Scientist: The target is a prophage protein from Lactococcus, possibly just one domain of it: MQAKYRGQLVEVWKISHRPIRETWVRHAFEQERLSWNEWNKNVLNFESISGDLALVGDFLIQKDGRRFHVVSRENVQRDLVFIDTEANYKIGN

The starting binder is this nanobody: QVQLVESGGGLVQAGDSLTLSCAASGRTDSTYYIGWFRQHPGKEREFVASIDWDDGSTYYADSVKGRFTISRDDVKNMVYLQMNSLKPEDTAVYYCAADDDGRSPTLVSAYDYWGQGTQVTVSS

Backbone model:
């Protein structure tokens, strides 16, 4: 899923325990850059510059295939603009 | 496969309230968002409100925030849109829609299943 975050194109994943369709998210789990917290299944451990918490229902974003940032569910409509791209369309593969 | 049937539309006066209902029969665990969209005469469909079925997160268009409330009844597979302080600008056909892929809570193009719509007319 793609959106704009402060005018920059980012990849977006709504943090959930549903099956992950986003290839960049699956790769991040495989590389151990993301992991579920052992004591609280609602908490996602991730590489954070500012020590932000990532919770189920928040939105994880990745810019340029590198750094993760979290946009909370309360702020998503303020901070993210979802865009209509080929990556956002349901296309039979 | 989910089927969506809207009800509750009608003619009201400005300032009135109205509740729309959406029966989501055949809904499964794959359903991610259910939402309301509306289409003004001669315009494209626009986002109104949506809800994530699992965590209950809600999303609203700026034009309806504070006036409209989306809610769900998980047992009955119903979604409701409570519309308060209605304005003539709210006159439209309102559609219930469902998204199984979790692509976007707000984009029309992300929703795969659509009802036939219910007319809401707000007179001044």
């Amino acid at each position: 899923m793609q959106a704009k975050y402060r005018g920059q194109l980012v990849e977006v994943w709504k943090i959930s325990h549903r099956p992950i369709r986003e290839t960049w998210v699956r790769h991040a789990f495989e590389q151990e850059r993301l992991s579920w917290n052992e004591w609280n299944k609602n908490v996602l451990n991730f590489e954070s510059i500012s020590g932000d918490l990532a919770l189920v229902g928040d939105f994880l974003i990745q810019k340029d295939g590198r750094r993760f940032h979290v946009v909370s569910r309360e702020n998503v409509q303020r901070d993210l603009v979802f865009i209509d791209t080929e990556a956002n369309y349901k296309i039979g593969n | 496969q989910v089927q969506l049937v809207e009800s509750g539309g009608g003619l009201v006066q400005a300032g009135d309230s109205l509740t729309l209902s959406c029966a989501a029969s055949g809904r499964t665990d794959s359903t991610y968002y259910i939402g309301w969209f509306r289409q003004h005469p001669g315009k494209e469909r626009e986002f109104v409100a949506s809800i994530d079925w699992d965590d209950g997160s809600t999303y609203y268009a700026d034009s309806v925030k504070g006036r409209f409330t989306i809610s769900r009844d998980d047992v009955k597979n119903m979604v409701y849109l409570q519309m308060n302080s209605l304005k003539p600008e709210d006159t439209a056909v309102y559609y219930c829609a469902a998204d199984d892929d979790g692509r976007s809570p707000t984009l029309v193009s992300a929703y795969d299943y659509w009802g036939q719509g219910t007319q809401v007319t707000v007179s001044s």

Where do they meet?

Colleague: Numbering each chain sequentially, not by an antibody scheme, the binder's D52, D54, D55 and D101 form salt bridges in a basic patch made of target K14, R18 and R21. Its CDR3 loop also lies against target M1, F82 and D84. None of these binders has been made or assayed, so structures and outcomes alike are computed.

Scientist: Start with R103G. This CDR3 arginine rests against target M1 and Y89, close to the like charge of R21.

Colleague: The mutant is predicted to bind worse, and its position on the target becomes uncertain. Losing the arginine's packing probably costs more than relieving the repulsion gains.

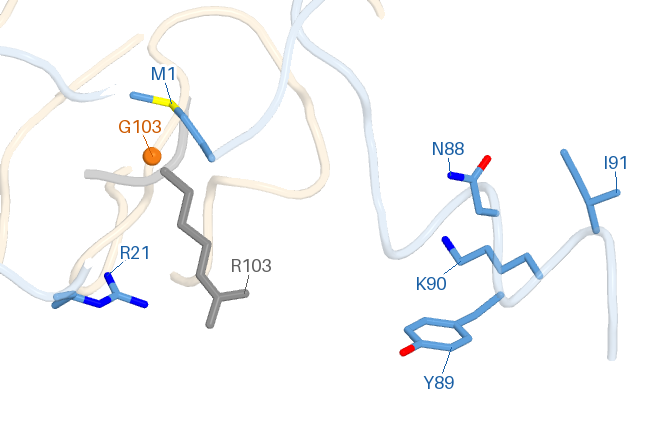
R103G near target M1, R21 and Y89, with the old side chain gray, the new one orange and target residues blue. Only one of the repeated predictions is pictured each time, with dashes for its possible hydrogen bonds; the discussion ignores those that don't recur across predictions.

Scientist: What about S109D? That CDR3 serine hydrogen-bonds to target D84.

Colleague: Predicted binding is weaker, with no reliable placement. Aspartate replaces a hydrogen-bond donor with a negative charge, which D84 would likely repel.

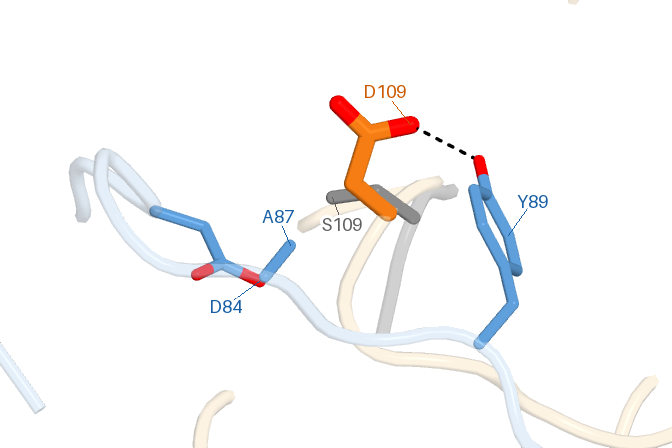
S109D beside target D84, A87 and Y89.

Scientist: And S104P, where CDR3 lies against target M1 and F82?

Colleague: It is predicted to bind far better and becomes the best design so far. Proline keeps both contacts. Elsewhere, binder S57 and the D55 backbone gain hydrogen bonds to target R73, and the Y32 backbone gains one to R18, while binder L107 leaves I83. A nonpolar ring plausibly suits this greasy patch better than a hydroxyl does, and it may also steady the loop.

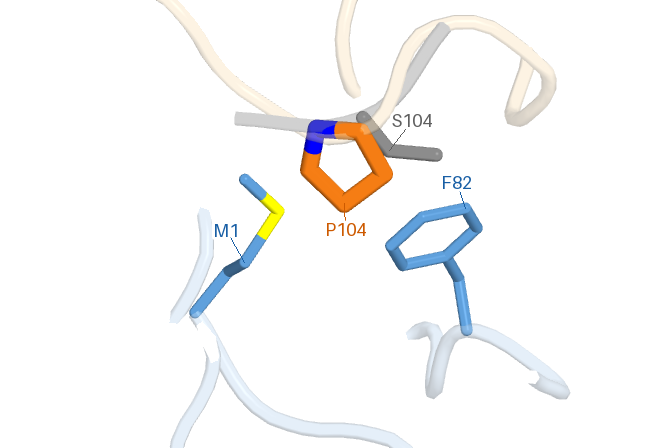
S104P against target M1 and F82.

Scientist: With that proline kept, take Y32L plus Y59S. In CDR1, Y32 contacts target R18 by packing and that backbone bond. In CDR2, Y59 hydrogen-bonds to target K14 and leans on V76 and Q77.

Colleague: The pair scores far below the best design so far, and the model cannot place it confidently. Removing both aromatic rings probably strips away important surface, but this mutant cannot tell us which matters more.

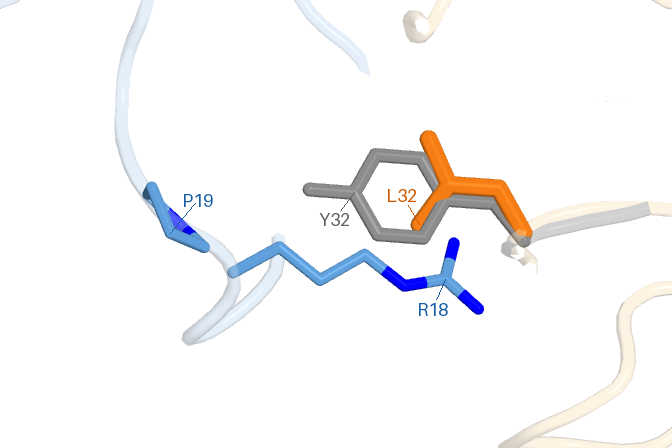
Y32L near target R18 and P19, with the mutant laid onto the earlier design's pose.

Scientist: How about T106I with L107S, both in CDR3? T106 only grazes target Q77 and F82, while L107 rests on F82 and D84.

Colleague: Together they are computed to be unfavorable. I106 settles against F82, but S107 hardly reaches it, and binder Y32 loses its backbone bond to R18. Giving up leucine's bulk could be the cost, though the two changes are entangled here.

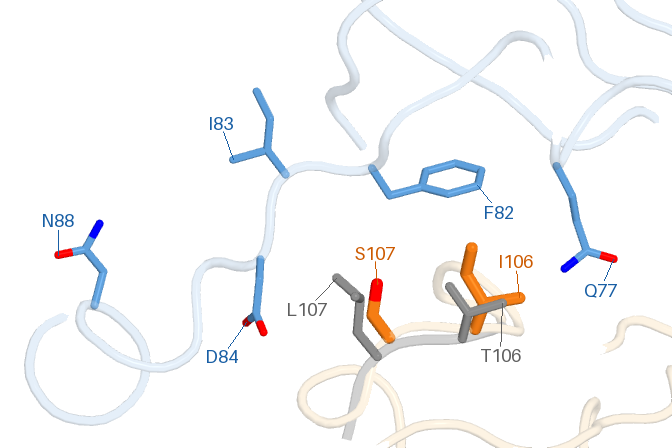
T106I and L107S near target Q77, F82 and D84.

Scientist: Next is G102E, at a CDR3 glycine with no lasting target contact.

Colleague: Predicted binding is about the same, so glycine stays. The glutamate merely brushes target K14, P19 and R21. Binder Y33 gains a hydrogen bond to K14, while the Y32 backbone loses its bond to R18. Being near basic residues without pairing with one apparently adds little.

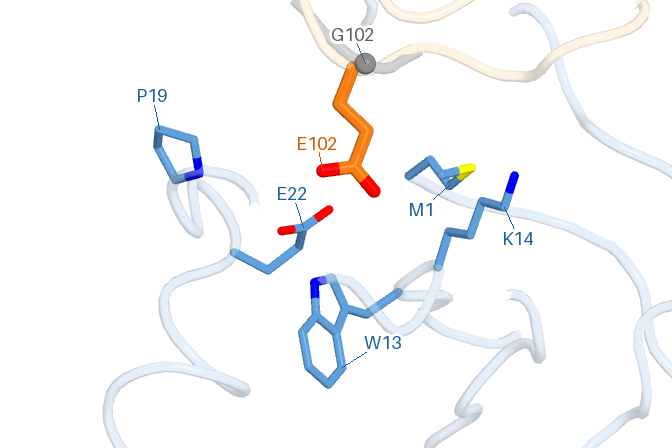
G102E near target K14, P19 and E22.

Scientist: What does T106I do alone, replacing threonine's light touch on target Q77 and F82?

Colleague: It scores level with the best design so far and is not kept. Isoleucine packs against F82, but binder P105 loses that contact, so it may be an even trade. This points to L107S as the likely liability in the earlier pair.

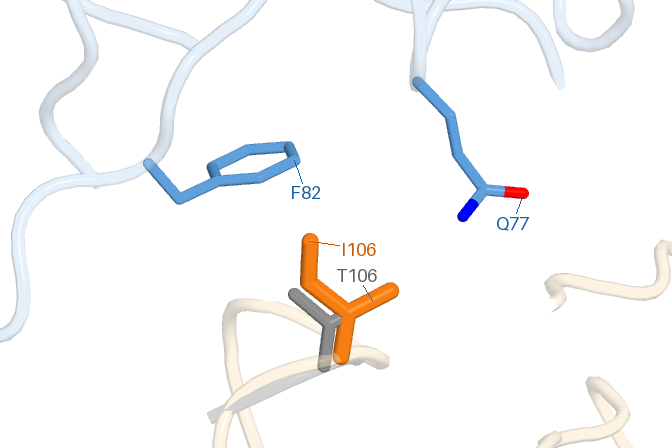
T106I beside target Q77 and F82.

Scientist: Consider R103G in the proline-containing design, where the arginine hydrogen-bonds to the backbone of target Y89.

Colleague: That mutant is predicted to bind worse. Glycine only skims target M1 and K90. Binder D54 also loses its salt bridge to R18, and the Y32 and D55 backbones lose their bonds to R18 and R73. The arginine may be an anchor that helps position the other loops.

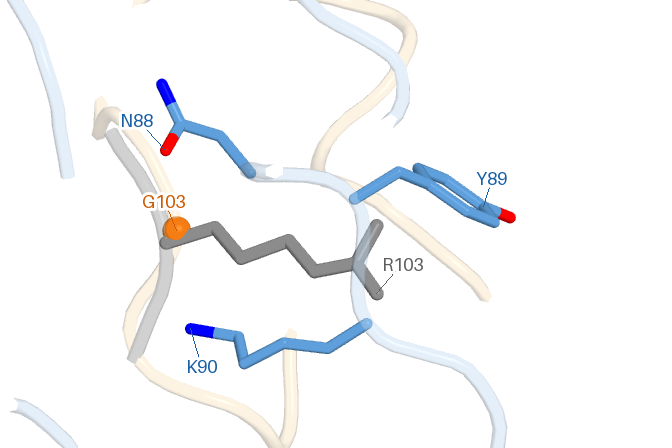
R103G near target N88, Y89 and K90.

Scientist: And P104M, replacing the proline that sits on target M1 and F82?

Colleague: There is essentially no change in predicted binding, and proline stays. Methionine holds both contacts and reaches target N88, while binder Y32 loses its backbone bond to R18. Since a flexible side chain does as well, nonpolar fit may matter more here than rigidity.

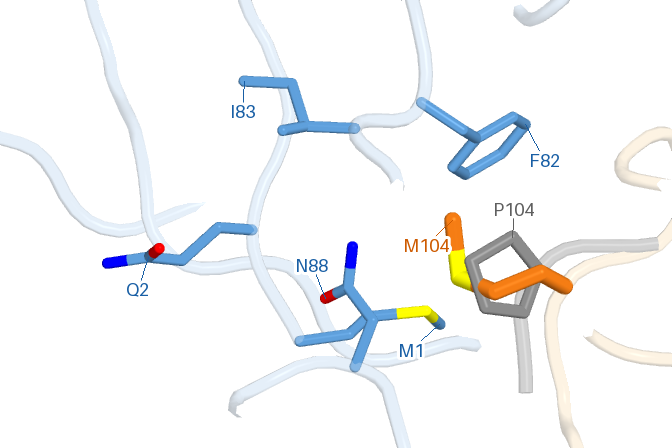
P104M beside target M1, F82 and N88.

Scientist: What if the serine bonded to target D84 becomes tyrosine, S109Y?

Colleague: Predicted binding is far weaker. Tyrosine presses against D84 without the hydrogen bond, and binder Y32 again loses its backbone bond to R18. Together with the aspartate result, this suggests the position needs a small, neutral donor.

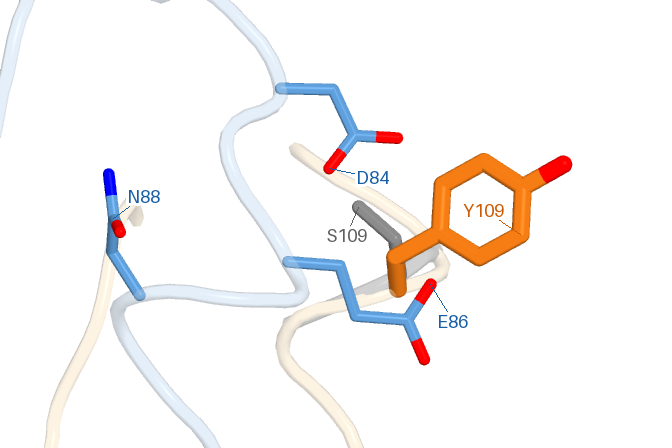
S109Y near target D84, E86 and N88.

Scientist: Now combine G102E and T106I. The glycine has no steady partner, and the threonine just grazes target Q77 and F82.

Colleague: This mutant is predicted to bind better, so both mutations join S104P in the best design so far. E102 now forms a salt bridge with target R18, and I106 packs against F82. Binder P105 leaves F82, and the Y32 and D55 backbone bonds go. Neither mutation helped alone, so perhaps isoleucine seats the loop where glutamate can reach R18.

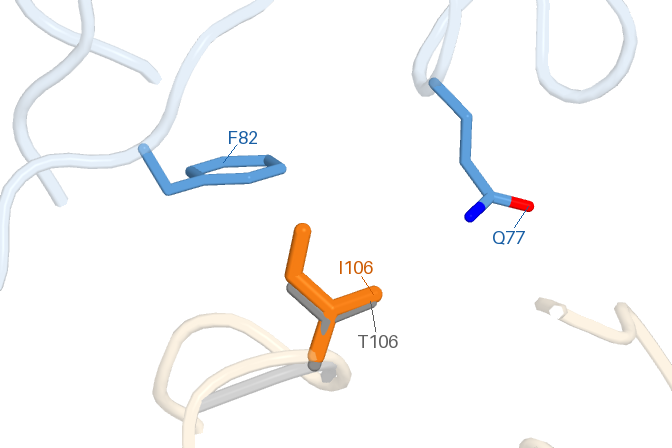
T106I in the double mutant, beside target Q77 and F82.

Scientist: From there, what about P104L? The proline still lies on target M1 and F82.

Colleague: It is computed to be unfavorable. Leucine keeps those contacts and binder R103 comes to rest on target R21, but binder D54 and E102 both lose their salt bridges to R18. The branched side chain may shift the loop, so being nonpolar seems insufficient without the proper shape.

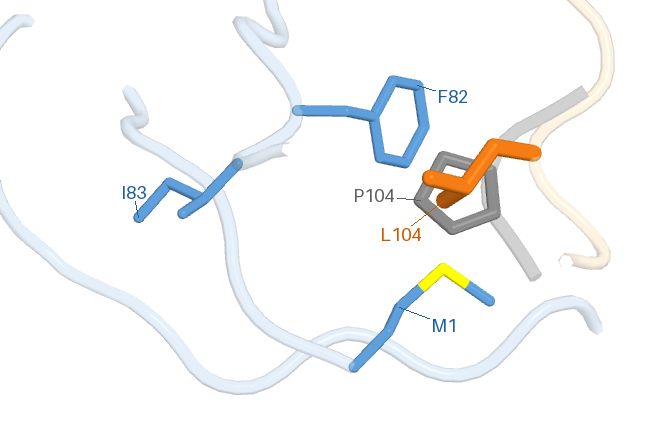
P104L against target M1, F82 and I83.

Scientist: And Y32L on its own, removing the ring that lies against target R18?

Colleague: It scores far below the best design so far, with no dependable pose. An aromatic face can stack with arginine's flat, charged end, which leucine cannot mimic. This mutation could account for the earlier result with Y59S, whose own effect remains unknown.

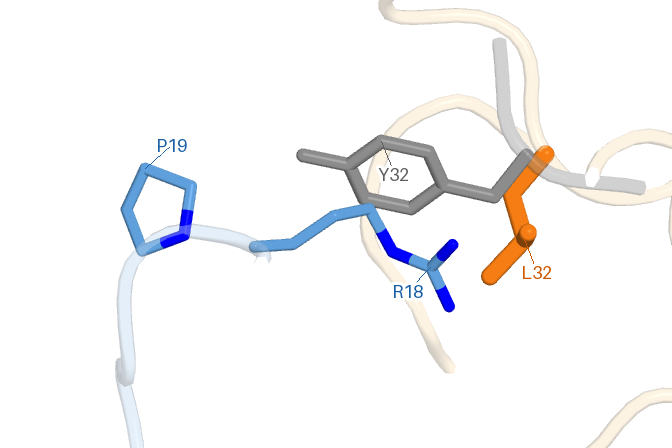
Y32L near target R18 and P19.

Scientist: What does R103G do with E102 and I106 present? Here the arginine makes only glancing contact with target M1 and E86.

Colleague: Predicted binding is stronger, and this becomes the best design so far. Glycine barely meets M1, so new contacts don't explain the gain. Arginine had already lost its hold on target Y89, so removing it may now cost little, while freeing the loop and taking positive charge away from the basic patch.

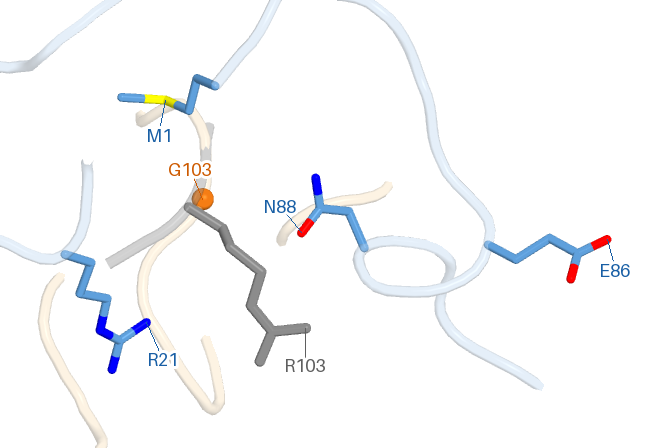
R103G near target M1, R21 and E86.

Scientist: Then take S57N with G103L. In CDR2, S57 lightly touches target K14, V56, G57 and R73, while G103 skims M1.

Colleague: The pair is predicted to bind far worse. N57 hydrogen-bonds to the backbone of target V56 and packs against R73, and binder L107 regains F82, but L103 finds no stable partner. Those contacts don't explain the drop. Leucine may disturb a loop shape that glycine allows.

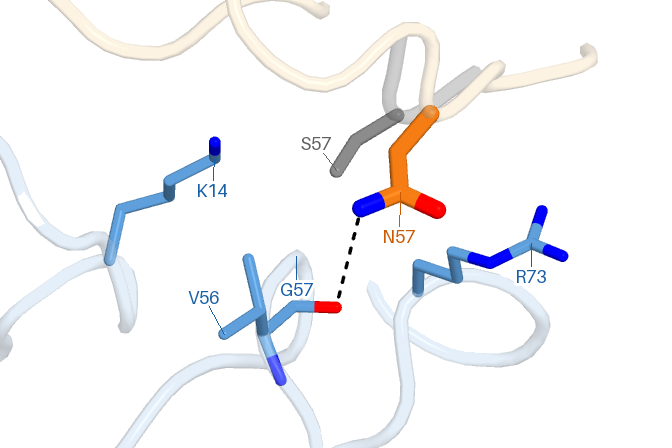
S57N in the double mutant, among target K14, V56, G57 and R73.

Scientist: And S57N alone, replacing the same light contacts?

Colleague: Predicted binding is little changed, so serine stays. Asparagine bonds to the backbone of target V56 and lies against G57 and R73, and the backbone of binder T58 gains a bond to R73. Extra contacts evidently need not bring a gain. G103L is therefore the likely cause of the pair's decline.

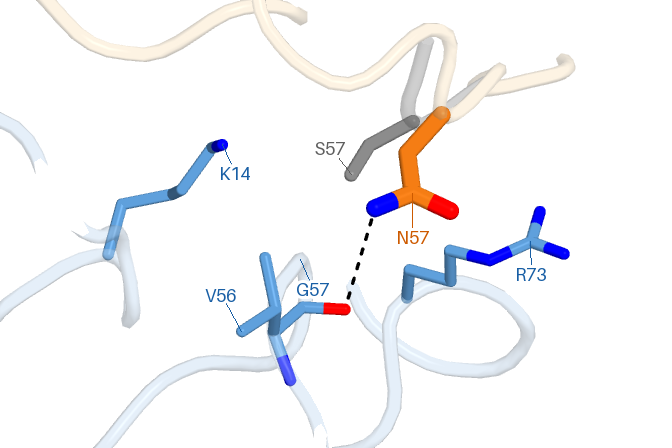
S57N alone, among target K14, V56, G57 and R73.

Scientist: Which design is best overall?

Colleague: The one carrying G102E, R103G, S104P and T106I, all in CDR3. It is predicted to bind far better than the start, with a confidently modelled interface: QVQLVESGGGLVQAGDSLTLSCAASGRTDSTYYIGWFRQHPGKEREFVASIDWDDGSTYYADSVKGRFTISRDDVKNMVYLQMNSLKPEDTAVYYCAADDDEGPPILVSAYDYWGQGTQVTVSS

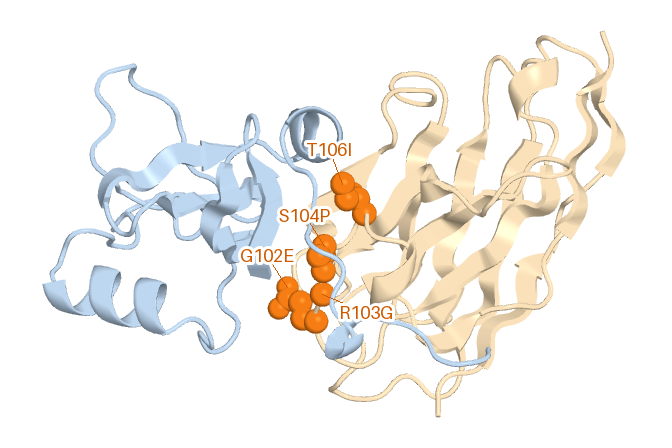
The final complex, with the target pale blue, the binder pale orange and side chains that differ from the start as orange spheres.

Scientist: So what does this target want from a binder?

Colleague: The predictions favor acidic side chains facing its basic patch: binder D52 pairs with target K14 and R18, D55 with K14, D54 and E102 with R18, and D101 with R21. They also favor aromatic Y32 against R18.

On the target's nonpolar surface, they favor proline at binder position 104 against M1 and F82, with methionine a comparable option in the setting where it appears. Binder I106 covers target V76, Q77 and F82, though it helps only alongside E102. Binder Y59 and P105 lie on target F59, but their individual worth is untested. At target D84, the predictions favor the small donor S109, with L107 packed alongside.

They disfavor negative charge or bulk at binder position 109, leucine at 32 or 104, and probably leucine at 103 and serine at 107. Glycine at 103 is favored only once E102 and I106 are in place and the arginine no longer holds target Y89.